An exposed strand edge beside a helix poses two chemical problems at once: the strand's backbone needs hydrogen-bond partners, while the neighboring side chains, a mixture of nonpolar, polar and charged groups, need a complementary surface. Such was the site on this target, a YbaB/EbfC DNA-binding family protein from Actinomycetes. No binding was measured; every structure and effect described here is a prediction.

Target sequence: MRIEVEGSNPTADLESLRDWFAEVDELRGRVDEIQAPAGADKLGPLLEALSVAAGSGGVAAAVAASVIAWLRTRAGVVRVRVERPDGTKVSVDATSVRTLSPEAVRAQVEQLLSAIEPPR

Starting minibinder, 86 residues: MLKVKVEKTKKGLLILEVNFDGKFKFEVSKKTPDYKDVKEEITNKGENLEEDKEKIIKFIKSSDLSEEDKEFVIKNVKFTIKILEQ

In the starting model, the binder's third strand paired with the target's strand, E27 and S29 making backbone hydrogen bonds to target S91 and K89. The binder's second helix lay against the target helix that runs from E103 to A115.

## Variant 1: F79I

F79I was predicted to be harmless, though no improvement, and was not kept. On the binder's second helix, phenylalanine had rested against target E110, Q111 and S114; isoleucine traded S114 for A107. Binder K75 also lost its hydrogen bond to target S114. An aromatic ring appeared to be dispensable here.

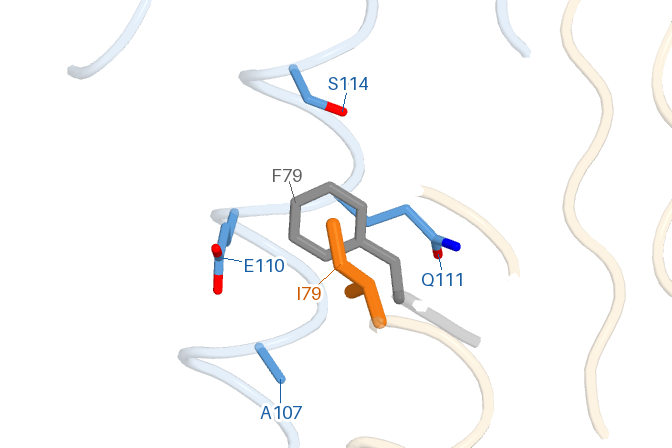
F79I near target A107, E110, Q111 and S114, with the old side chain gray, the new one orange and target residues blue. In every panel, a dashed line is a polar contact in that particular model; only those that persist from model to model count as bonds in the text.

## Variant 2: K23R, E27R, Q86E

K23R, E27R and Q86E together came out level with the starting design and were set aside. Position 23 still only grazed the target. Binder R27 gave up the salt bridge to target R79 but preserved the backbone pairing, and E86 placed a negative charge near target E103. Neither electrostatic change carried an evident cost in this combination.

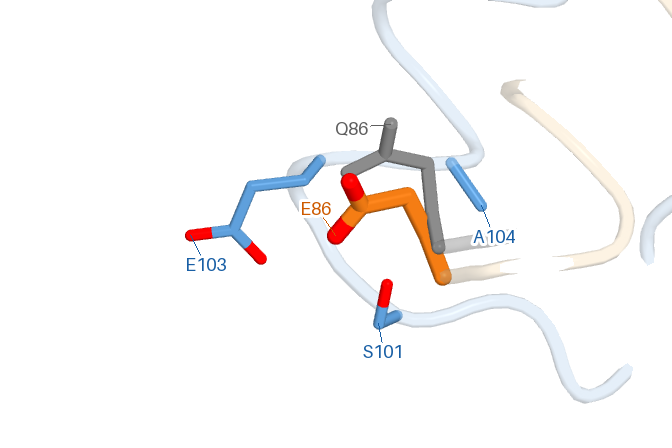
Q86E beside target S101, E103 and A104.

## Variant 3: K25W, K30N

K25W with K30N was strongly disfavored by the calculation. On the pairing strand, K25 had made a backbone hydrogen bond to target S96, and K30 had leaned on target T88. No reliable bound arrangement emerged. A bulky indole, or asparagine's weak preference for strands, may have disturbed the pairing.

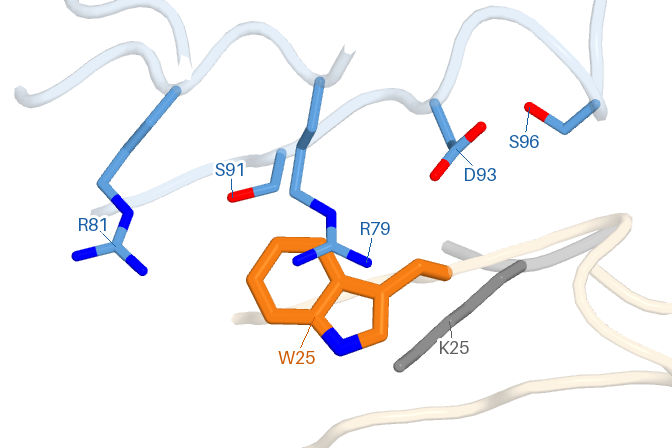
K25W with target R79, S91, D93 and S96.

## Variant 4: F24R, S29G

With F24R and S29G, the binder was far less likely to bind, by the model, and could not be placed with confidence. F24 had lain against target S96 and Q108, and S29 had paired with target K89. Arginine put a charge in place of a packing ring, while glycine tends to loosen strands; either could have been responsible.

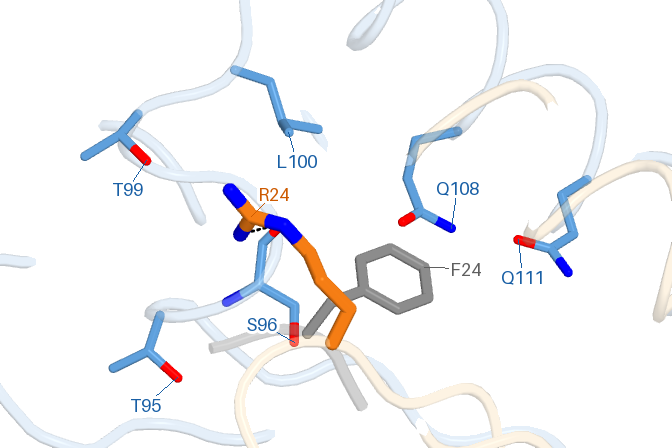
F24R among target S96, T99, L100 and Q108.

## Variant 5: F26Y, V28L, F79Y

The combination of F26Y, V28L and F79Y came out behind in the prediction. Binder Y26 gained a hydrogen bond to target Q111 but left target V90, which L28 continued to touch. Y79 retained only target S114. The new hydrogen bond may have been poor compensation for the lost packing.

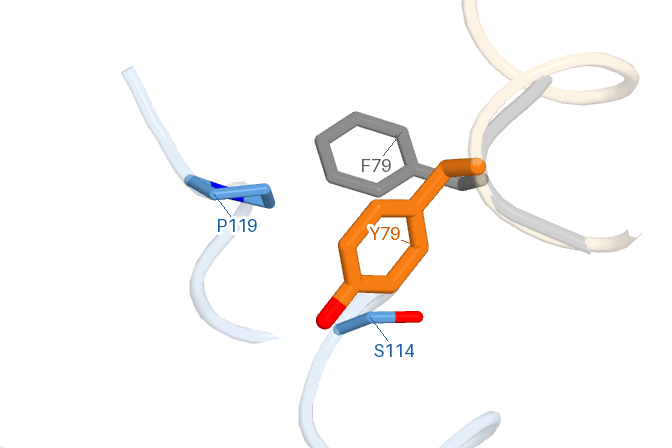
F79Y near target S114 and P119, with the old binder laid onto the new pose.

## Variant 6: F26L, S29A, Q86R

F26L, S29A and Q86R were jointly predicted to be very harmful. The mutations removed the ring that met target V90 and Q111, altered a residue paired with target K89, and added a charge at the binder's end. Without a dependable model of the complex, the cause remained open.

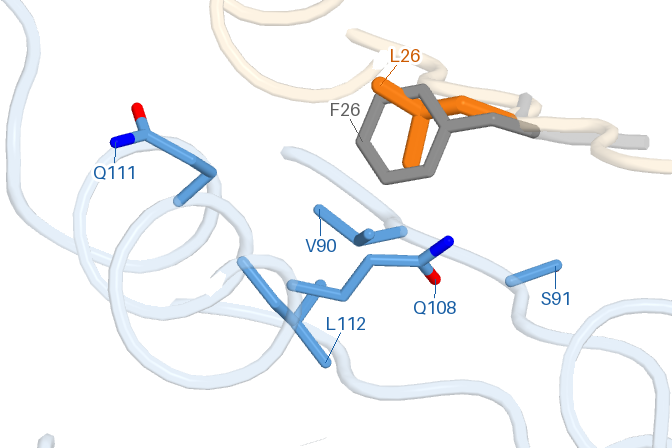
F26L with target V90, Q108, Q111 and L112.

## Variant 7: V28I, N44D, I83V

The calculation favored V28I, N44D and I83V, and this variant became the best design so far. Binder I28 reached target T88 as well as V90, while the smaller V83 still met target L100, A107, Q108 and Q111. Position 44 made no lasting contact. Better-fitting branched side chains may have outweighed the loss of hydrogen bonds from binder K75 and N76, although no mutation was tested alone.

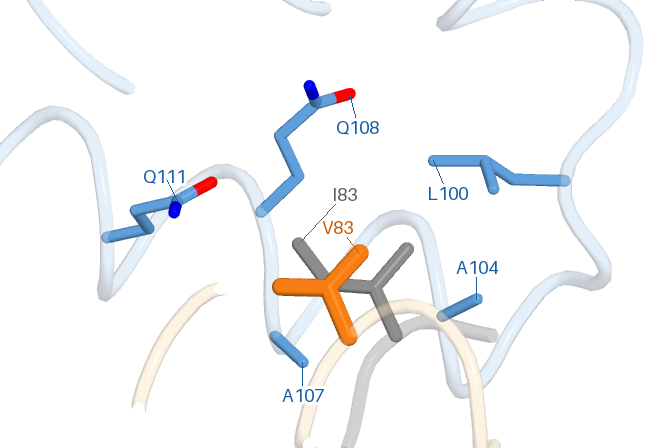
I83V against target L100, A107, Q108 and Q111.

## Variant 8: F79M

F79M was predicted to be helpful and was carried forward. Methionine gave up the ring's contact with target E110 but kept Q111 and S114, and binder K75 recovered its hydrogen bond to S114. A flexible, unbranched nonpolar chain probably settled more easily against this helix.

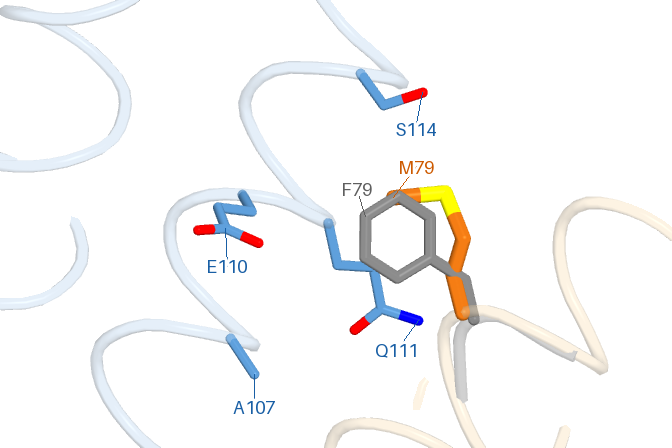
F79M alongside target A107, E110, Q111 and S114.

## Variant 9: E27T, M79Q, Q86D

E27T, M79Q and Q86D made a variant that was inferior by the score. Binder T27 kept the backbone pairing but could not form a salt bridge, and the polar Q79 lost target S114. D86 added a backbone hydrogen bond to target S101, which evidently did not rescue the combination.

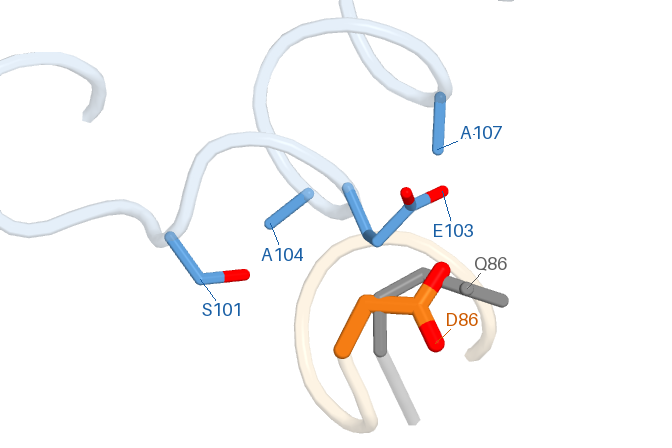
Q86D near target S101, E103 and A104.

## Variant 10: F26W, Q86D

F26W with Q86D was disfavored by the calculation. Tryptophan extended the binder's reach from target V90 and Q111 to V92, L112 and A115, and D86 again formed a backbone hydrogen bond to target S101. These added contacts did not explain the decline; crowding by the indole, or aspartate's charge near target E103, might have contributed.

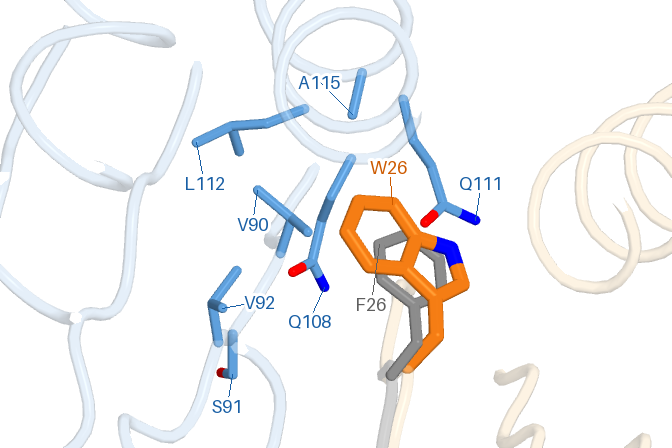
F26W amid target V90, V92, Q111, L112 and A115.

## Variant 11: N19E, E85Q

N19E and E85Q came out ahead in the prediction, and both entered the best design so far. Neither position, on the binder's second strand and second helix respectively, touched the target consistently before or after. Binder K23 now rested on target T99, suggesting an indirect adjustment of the fit.

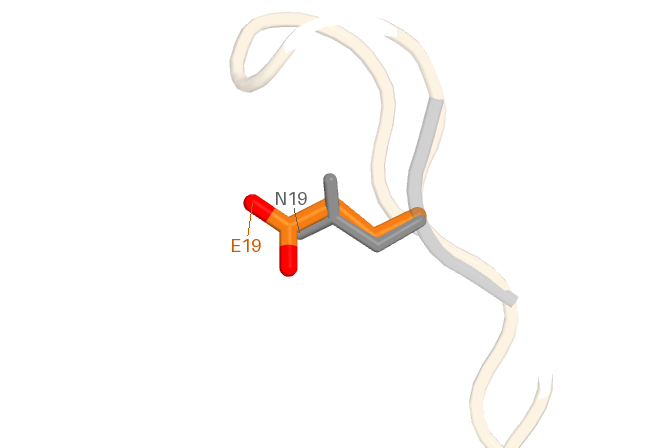
N19E, with no target residue close enough to be drawn.

## Variant 12: F26T, S29W, Q86R

The model judged the variant with F26T, S29W and Q86R much less likely to bind, and found no credible placement for it. Threonine was probably too short to replace the ring against target V90 and Q111, and tryptophan added bulk beside target K89. Arginine again replaced the glutamine that met target E103 and A104, so the causes could not be separated.

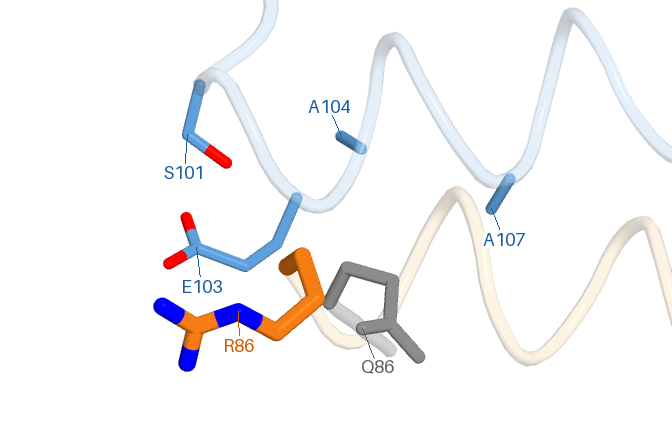
Q86R beside target S101, E103 and A104.

## Variant 13: K31P, N48D

K31P with N48D left the prediction essentially unchanged and was not adopted. Binder K31 had only brushed target D86 and G87, whereas proline sat against G87. Position 48, in a binder loop, stayed clear of the interface.

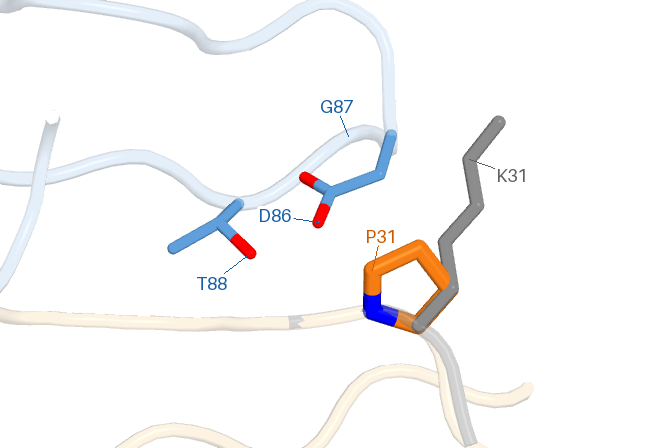
K31P near target D86, G87 and T88.

## Variant 14: K31P

Alone, K31P was predicted to be harmless but brought no gain. Proline again nestled against target G87. It lacks a backbone NH and often disrupts strands, so it was probably tolerated because it lay beyond the paired stretch.

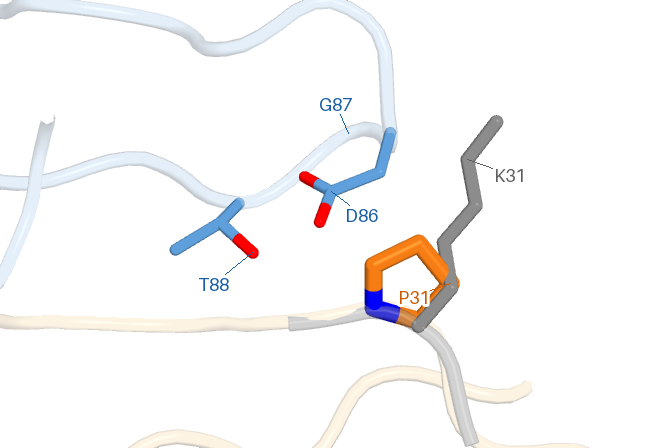
K31P with target D86, G87 and T88.

## Variant 15: D52M

D52M came out behind the best design so far. Neither side chain at this position in the binder's first helix engaged the target, yet binder K23 lost its contact with target T99. The effect was presumably indirect, perhaps through the binder's own fold.

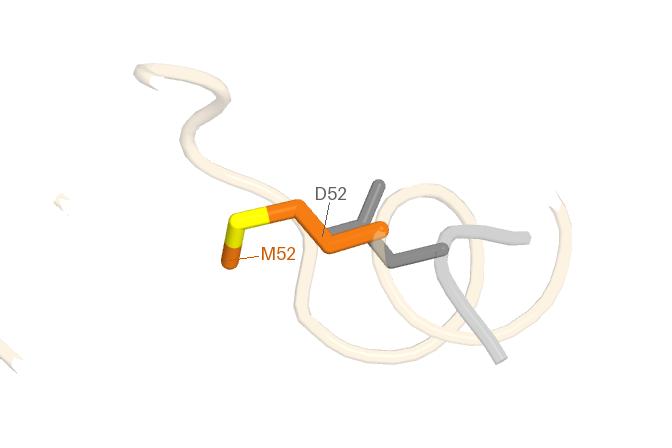
D52M, with no target residue within drawing range.

## Variant 16: E27R, K31R, M79F

Together, E27R, K31R and M79F were predicted to be harmful. Binder R27 kept the backbone pairing, R31 made no stable contact, and F79 regained target E110, while binder I28 lost target A115. Undoing the helpful methionine mutation was a plausible cause, though it was not isolated here.

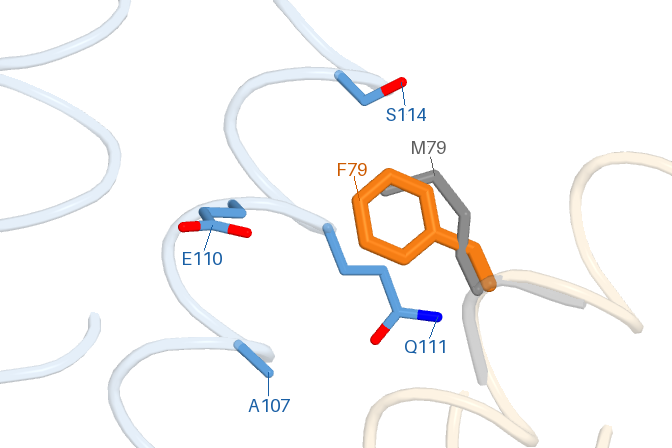
M79F against target A107, E110, Q111 and S114.

## Variant 17: E68D

The calculation was indifferent to E68D, which was not retained. Shortening this side chain on the binder's second helix preserved its charge, and neither form had a persistent partner on the target.

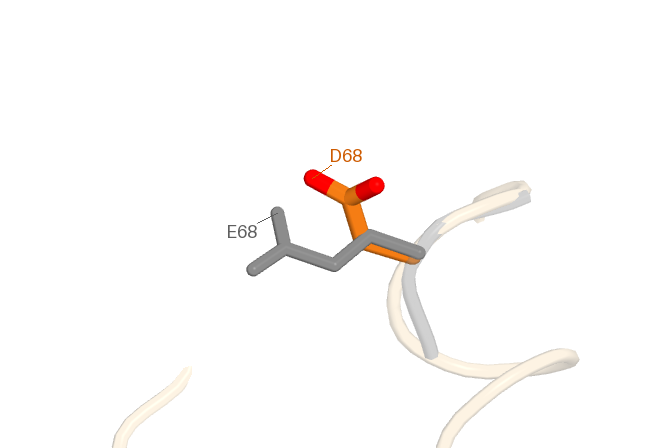
E68D, with no target residue near enough to show.

## Variant 18: K31P, I57V

K31P and I57V finished about even with the best design so far and were left out. Proline once more touched target G87, while position 57, in the binder's first helix, remained away from the interface despite losing a methyl group.

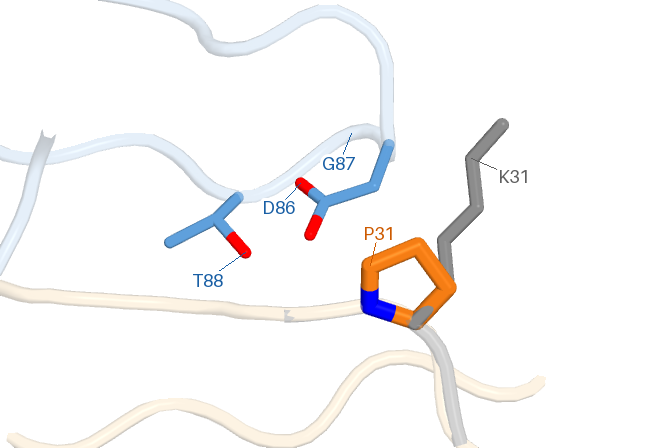
K31P next to target D86, G87 and T88.

## The resulting design

The best design overall was variant 11, which carried N19E, V28I, N44D, F79M, I83V and E85Q. It came out far ahead of the starting design in the prediction, with a confidently modelled interface.

Final sequence: MLKVKVEKTKKGLLILEVEFDGKFKFEISKKTPDYKDVKEEITDKGENLEEDKEKIIKFIKSSDLSEEDKEFVIKNVKMTIKVLQQ

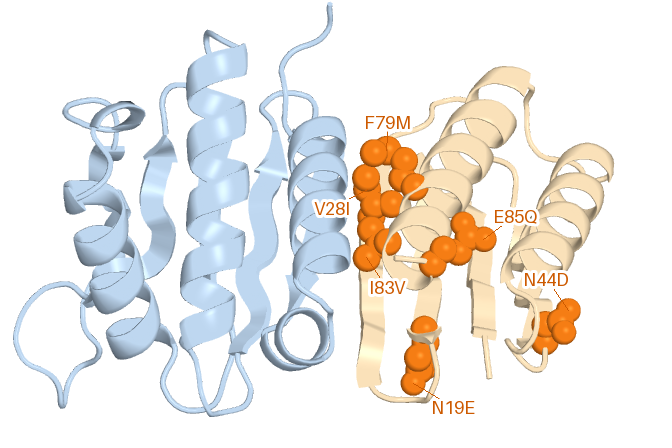
The final complex, with the target pale blue, the binder pale orange and side chains that differ from the start as orange spheres.

## What the target wanted

The predictions favored an intact pairing strand, with binder K25, E27 and S29 forming backbone hydrogen bonds to target S96, S91 and K89. Nonpolar side chains lay between them: F24 against target S96 and L100, F26 against V90 and Q111, and the branched I28 against T88, V90 and A115. The salt bridge from binder E27 appeared dispensable and was absent from the final model.

On the binder's helix, the predictions favored flexible methionine at 79, the only gain traced to a single mutation, and accommodated compact valine at 83. Polar groups completed the fit: binder K75 and T80 hydrogen-bonded to target S114 and Q111, and Q86 rested on target E103 and A104.

The predictions argued against methionine at binder position 52 and for caution in replacing F24, K25, F26, S29 or K30, or in placing arginine or aspartate at 86. Every variant with one of those latter changes fell behind, although each contained other mutations too. Extra contacts alone did not guarantee a better predicted binder.